# A nanobody against a DUF2185 domain-containing protein

The target is a DUF2185 domain-containing protein from Pseudomonadota: MSHSNAFEESAWPFDAAINAASFTTKYVLDGSLPILEVYHDHDGDWQFMCGTTNASADAKVVCLGCMIDCDPTLVQLADLPEGWLAHRESPAQPWARESYEDSDAANEA

We start from this nanobody, numbered sequentially along its chain: QVQLQESGGGLVQPGGSLRLSCAASGDNVRFYSVGWYRQAPGHQRELVAVKIGAVMVSYTESVKGRFTISRDNARKMVYLQMNSLKPEDTAVYYCNAGSLRLIGDEFVEYSYWGQGTQVTVSS

Every structure and binding effect here is predicted by computer, not measured in a laboratory.

## CDR2 and CDR3

Our first step is Ala54Lys in the binder's CDR2, and its predicted effect on binding is favorable. Alanine only grazes the target's Asp41, Gln47 and Tyr100. Lysine lies along Asp41 and Asp43 and forms salt bridges with Asp102 and Asp104, so its positive charge seems to suit this acidic patch. This becomes our working design.

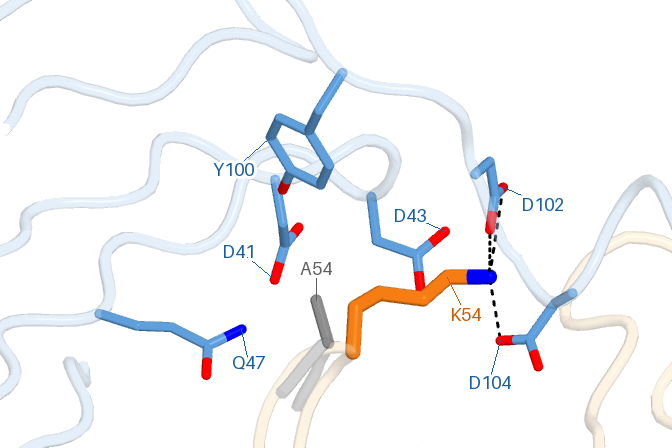
Ala54Lys near the target's Asp41, Asp43, Asp102 and Asp104, with the old side chain gray, the new one orange and target residues blue. Here and below, any dashes link polar atoms that lie close in one sampled model; the text goes by what most predictions agree on, which may be fewer bonds.

We try Met56Phe, also in CDR2; binding rises sharply, per the model. Methionine touches the target's Met49, Asn54 and Ala59. Phenylalanine keeps these and adds Thr24, Thr25 and Ser56, suggesting that a broad, rigid ring fills the site better than a flexible chain. We keep it.

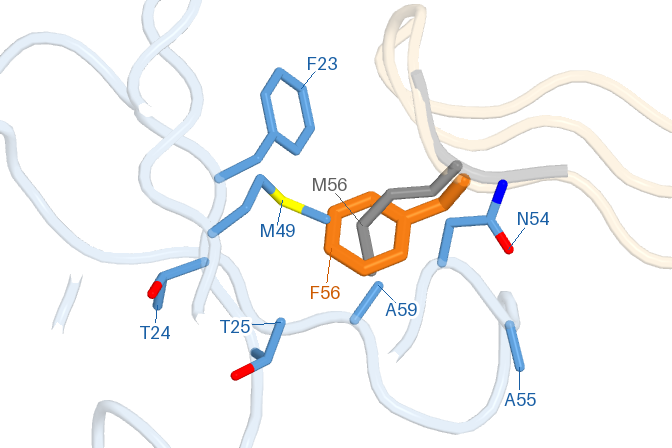
Met56Phe with the target's Thr24, Thr25, Met49, Asn54 and Ala59.

Carrying Asp105Gln in CDR3, the binder forms a predicted interaction that roughly matches the working design's. Both side chains merely brush the target's N-terminus, around Ser2, so the charge probably matters little. Aspartate stays.

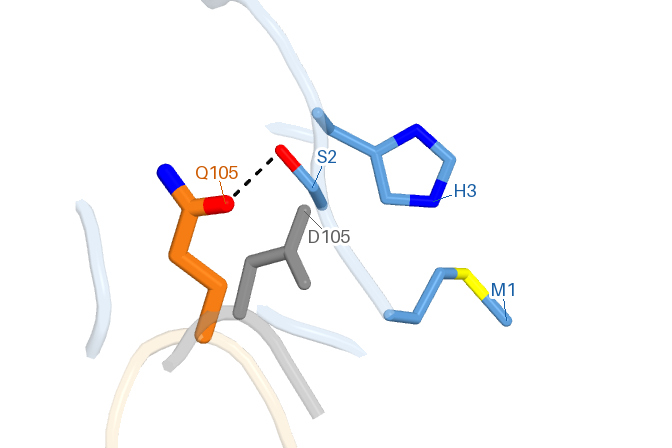
Asp105Gln beside the target's Met1, Ser2 and His3.

Back in CDR2, one would expect the Lys54Ser variant to bind about as tightly as the working design. The salt bridges disappear, but serine hydrogen-bonds to the target's Asp41 and Gln47. Short, well-placed polar contacts can apparently stand in for the charge. We stay with lysine.

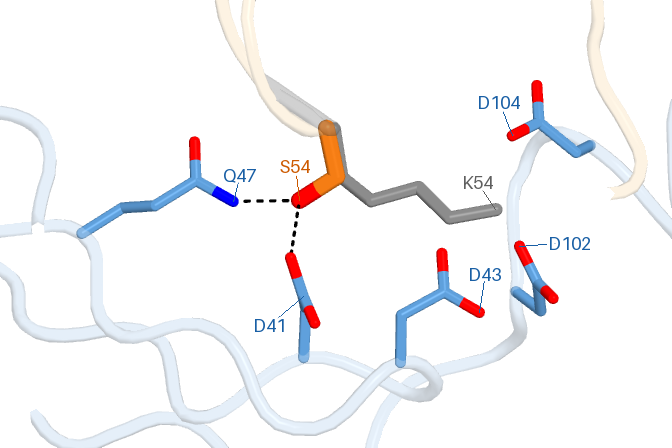
Lys54Ser among the target's Asp41, Asp43, Gln47, Asp102 and Asp104.

Next door, the computed effect of Gly53Leu is favorable. Glycine hardly reaches the target's Phe23 and Gln47, whereas leucine rests against both and against Asp45, plausibly filling empty space. The binder's Lys54 also gains a salt bridge to the target's Asp43 and a backbone hydrogen bond to Gln47. Leucine joins the working design.

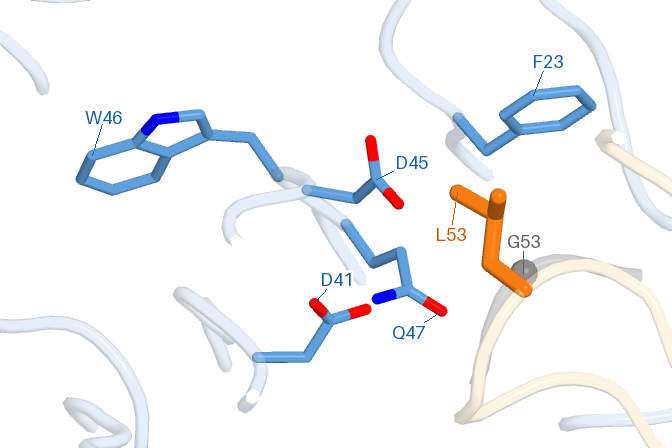
Gly53Leu with the target's Phe23, Asp45 and Gln47.

We try Lys51Tyr in CDR2; modelled binding drops. Lysine forms a salt bridge with the target's Asp104. Tyrosine instead leans on Asp104, Ala105 and Ala106 and hydrogen-bonds to the backbone of Ala105. These contacts evidently do not repay the lost charge pair and the shifts elsewhere, so we keep lysine.

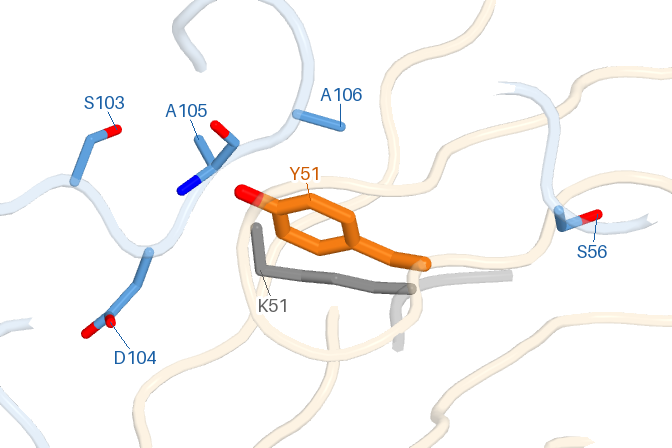
Lys51Tyr beside the target's Asp104, Ala105 and Ala106.

## CDR1 and CDR2 at the acidic surface

With Arg30Lys in CDR1, the binder's predicted interaction is on a par with the working design's. Either residue makes a salt bridge to the target's Asp45, so a positive charge on a long arm seems sufficient. Arginine remains.

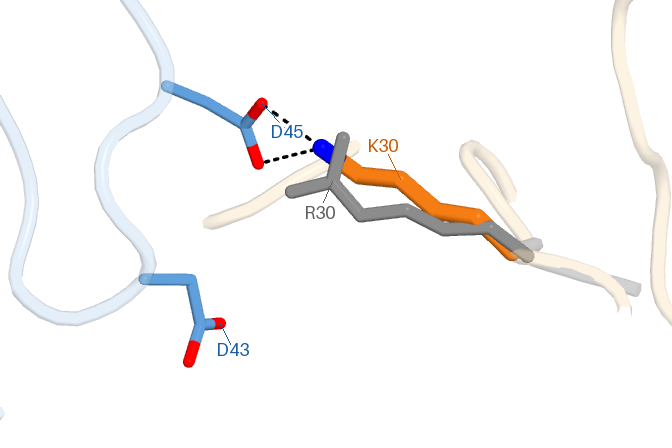
Arg30Lys near the target's Asp43 and Asp45.

One would expect the Lys54His variant, in CDR2, to bind more weakly than the working design. Histidine hydrogen-bonds to the target's Asp43 and Asp104, but the salt bridges and the backbone bond to Gln47 are gone. Its mostly uncharged ring may offer neither lysine's charge nor serine's compact fit. We set it aside.

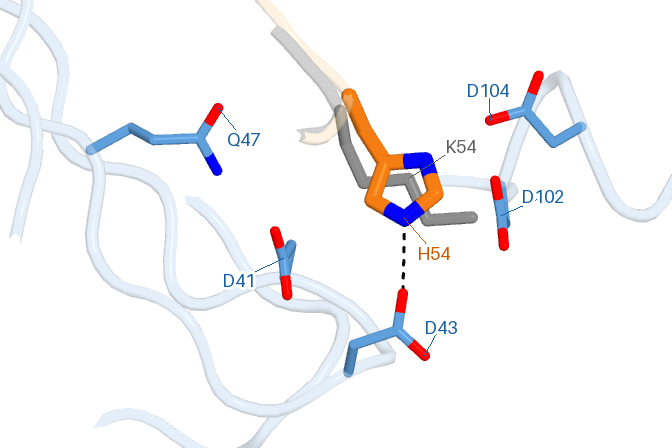
Lys54His among the target's Asp41, Asp43, Gln47, Asp102 and Asp104.

## The hydrophobic contacts

The predicted effect of Val55Leu in CDR2 is neutral. Both residues nestle against the target's Tyr39, Gln47 and Met49, and both make a backbone hydrogen bond to its Asn54. Backbone bonding to Gln47 is lost at no evident cost, which suggests that the nonpolar contact matters more. Valine stays.

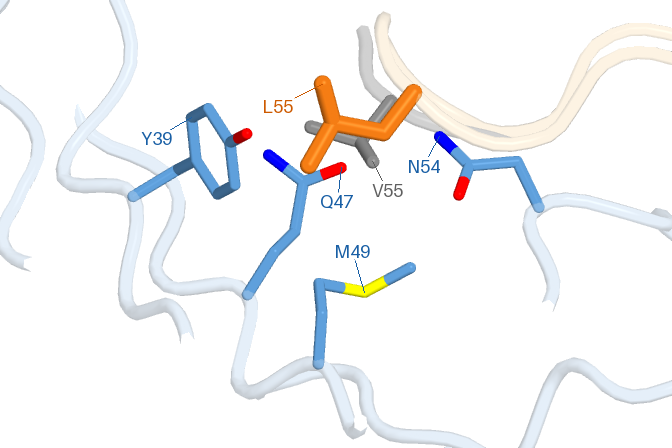
Val55Leu with the target's Tyr39, Gln47, Met49 and Asn54.

We try Arg30Asn in CDR1 together with Phe56Trp in CDR2; binding falls steeply, per the model. Asparagine gives up the salt bridge to the target's Asp45 and finds no lasting partner. Tryptophan keeps most of phenylalanine's contacts and hydrogen-bonds to the target's Gln47, but the binder's Lys54 and Val55 lose their backbone bonds to that residue. Lost charge, crowding or both could be responsible, and we take neither substitution.

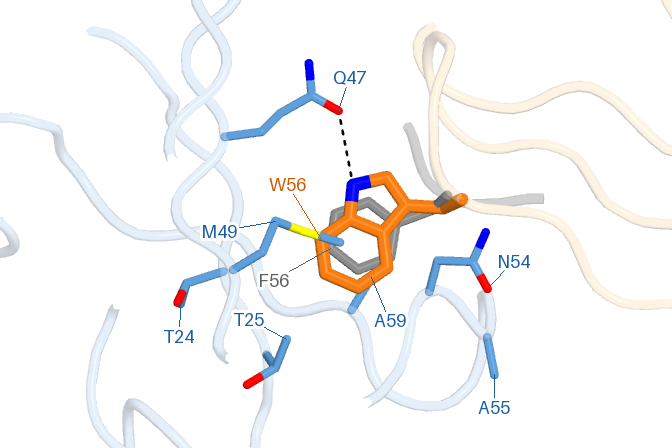
Phe56Trp with the target's Thr24, Thr25, Gln47, Met49 and Ala59.

Carrying Phe107Thr in CDR3, the binder forms a far weaker predicted interaction than the working design. Phenylalanine covers the target's Ala21, Val61, Val62 and Cys63, while threonine just skims Val61. A small polar residue presumably leaves this hydrophobic strand surface uncovered. We retain the ring.

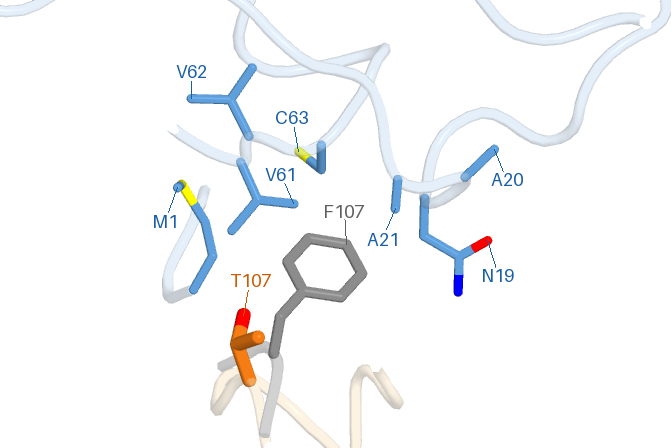
Phe107Thr with the target's Ala21, Val61, Val62 and Cys63.

In CDR1, one would expect the Tyr32Phe variant to bind about as tightly as the working design. Either ring sits against the target's Phe23, so the hydroxyl appears dispensable. We leave tyrosine in place.

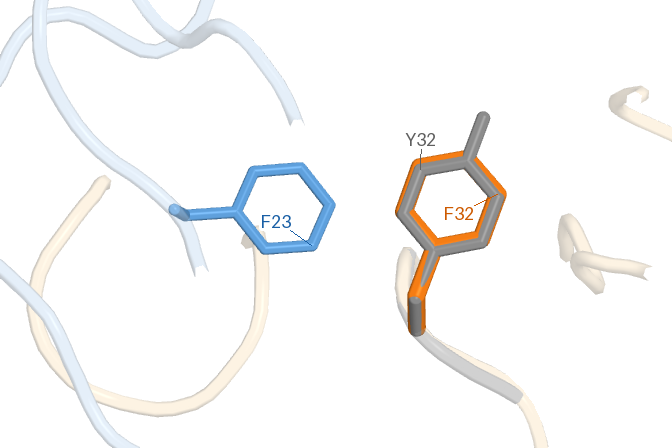
Tyr32Phe beside the target's Phe23.

## The CDR2 turn and the target's N-terminal region

The computed effect of Leu53Tyr combined with Lys54His, both in CDR2, is detrimental. Tyrosine meets the target's Phe23, Asp45 and Gln47, as leucine does. Histidine has only faint contact with Asp43, Asp102 and Asp104, where lysine forms salt bridges. Since histidine alone already lowers predicted binding, it could account for the drop, and tyrosine's own effect remains unknown. Neither is kept.

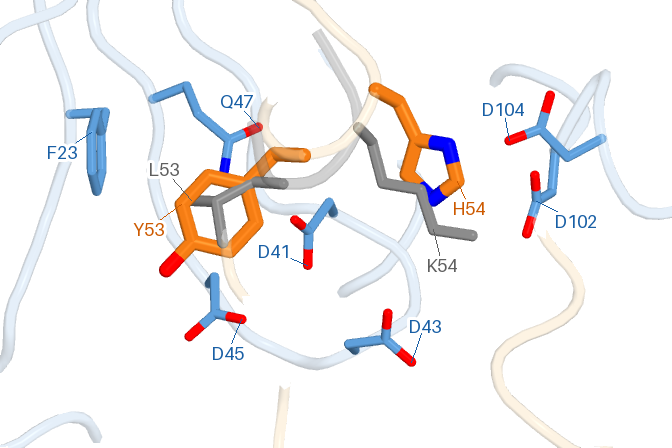
Leu53Tyr and Lys54His with the target's Phe23, Asp43, Asp45, Gln47, Asp102 and Asp104.

We try Asp105Thr in CDR3; modelled binding holds steady. Aspartate now rests against the target's Met1 and Ser2, and threonine touches them only lightly. As with glutamine, little seems to depend on this contact, and the working design is unchanged.

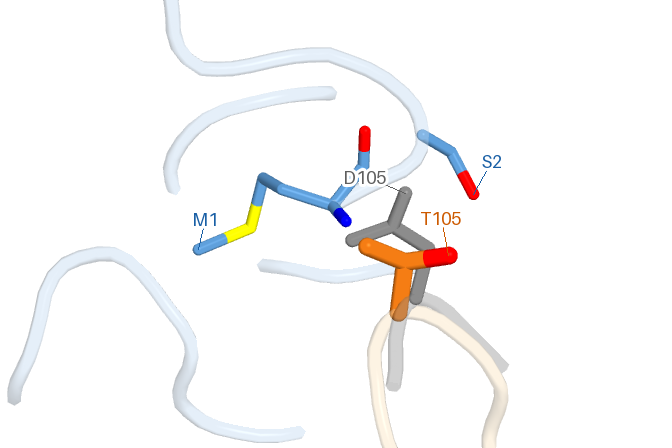
Asp105Thr beside the target's Met1 and Ser2.

With Arg30Ser in CDR1 and Phe107Trp in CDR3, the predicted interaction is weaker than the working design's. Serine cannot replace the salt bridge to the target's Asp45. Tryptophan still covers Ala21, Val61 and Cys63 but loses Val62. Both variants lacking a positive charge at binder position 30 fare worse, though each carries another substitution, so the charge's role is only a suspicion. We drop the pair.

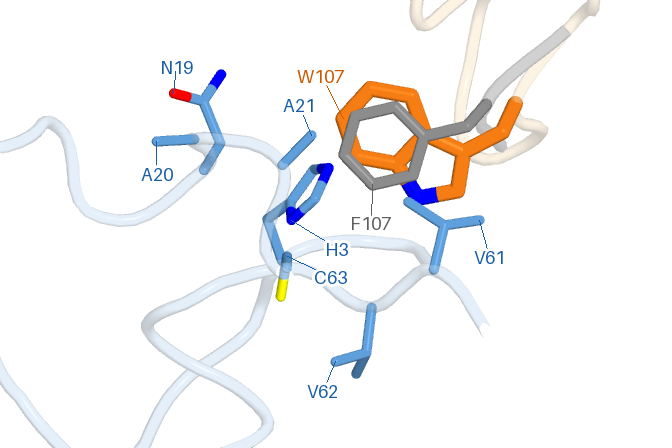
Phe107Trp with the target's Ala21, Val61, Val62 and Cys63.

## Along the CDR2 strands

One would expect the variant with Val50Gln and Val57Leu, both in CDR2, to bind more tightly than the working design. Valine 50 bonds to the target's Ser56 only through its backbone, whereas glutamine both hydrogen-bonds to that serine and lies against it. Leucine preserves the backbone-to-backbone bond with the target's Asn54. Nearby, the binder's Ser58 gains a hydrogen bond to the target's Ser56, and Lys51 trades its Asp104 salt bridge for a hydrogen bond to Ser103. Better polar contact around Ser56 may explain the gain, but we cannot credit either substitution alone. Both go forward.

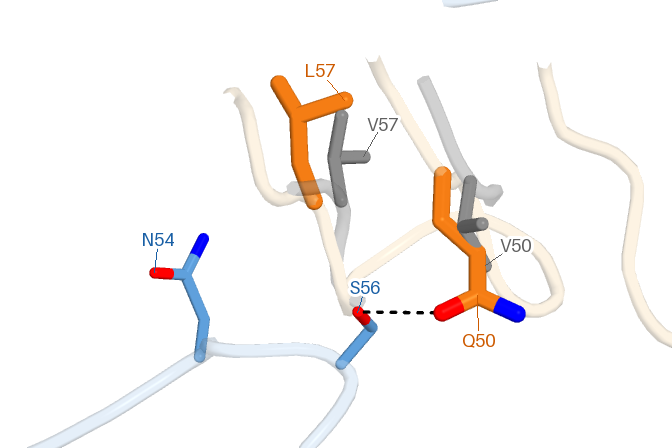
Val50Gln and Val57Leu with the target's Asn54 and Ser56.

The predicted effect of Val55Pro in CDR2 is strongly detrimental. Proline still touches the target's Gln47 but loses Tyr39 and Met49, and the backbone bonds from binder positions 54 and 55 to Gln47 disappear. Leucine loses those same bonds harmlessly, so the likelier causes are the missing hydrophobic contact and proline's constrained backbone. We keep valine.

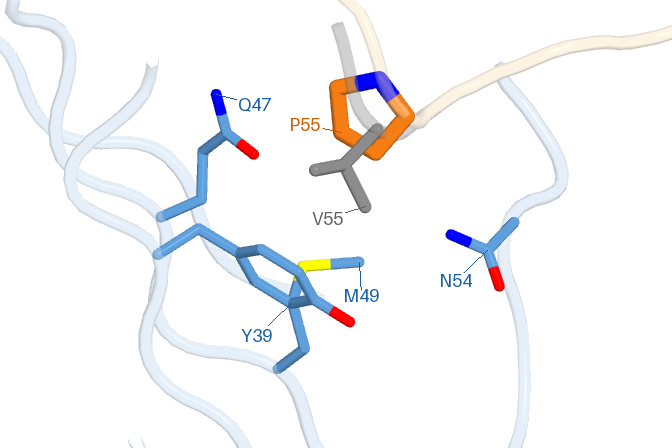
Val55Pro with the target's Tyr39, Gln47, Met49 and Asn54.

We try Ile52Phe with Phe56Leu, both in CDR2; binding drops sharply, per the model. At position 52, phenylalanine keeps isoleucine's contacts with the target's Phe23 and Ser56 and adds Ala59. At position 56, leucine lets go of the target's Phe23, Thr24, Thr25 and Ala59, and neighboring backbone bonds to Gln47 vanish. Losing that ring fits the earlier comparison with methionine, although bulk at position 52 may contribute too. Neither is adopted.

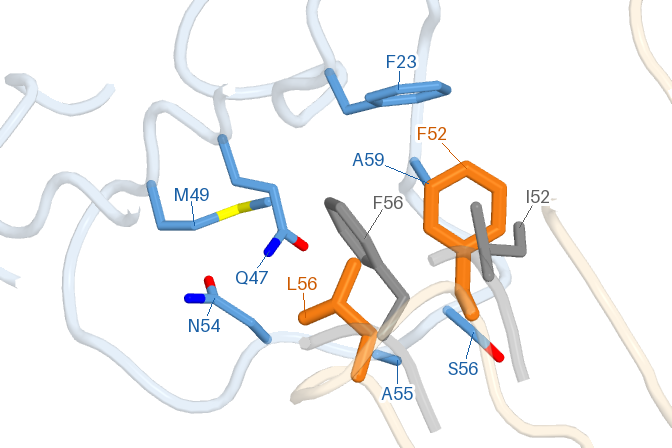
Ile52Phe and Phe56Leu with the target's Phe23, Gln47, Met49, Ser56 and Ala59.

## What this target wants

The best design carries Val50Gln, Gly53Leu, Ala54Lys, Met56Phe and Val57Leu. Its interface is modelled with confidence, and it is predicted to bind far better than the starting nanobody.

Its sequence is: QVQLQESGGGLVQPGGSLRLSCAASGDNVRFYSVGWYRQAPGHQRELVAQKILKVFLSYTESVKGRFTISRDNARKMVYLQMNSLKPEDTAVYYCNAGSLRLIGDEFVEYSYWGQGTQVTVSS

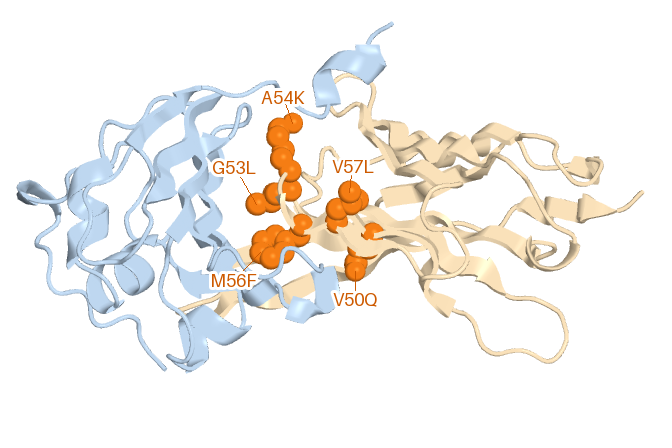
The final complex, with the target pale blue, the binder pale orange and side chains that differ from the start as orange spheres.

The predictions favor an interface carried mainly by CDR2, with phenylalanine at binder position 56 against the target's Phe23, Thr24, Thr25 and Met49. Beside it, they favor leucine over glycine at 53, and valine or leucine at 55 against the target's Tyr39 and Met49. In CDR3, they favor phenylalanine at 107 over the target's Ala21, Val61 and Cys63.

Facing the target's aspartates, they favor lysine at binder position 54, where serine did as well when tried, along with lysine at 51 and probably arginine or lysine at 30. Glutamine at 50 and leucine at 57 are favored as a pair. Position 32 accepts tyrosine or phenylalanine, and 105 tolerates each polar residue tried.

The predictions argue against tyrosine at 51, histidine at 54, proline at 55 and threonine at 107. More tentatively, because these changes come only in pairs, they discourage removing the charge at 30 or replacing phenylalanine at 56 with leucine or tryptophan.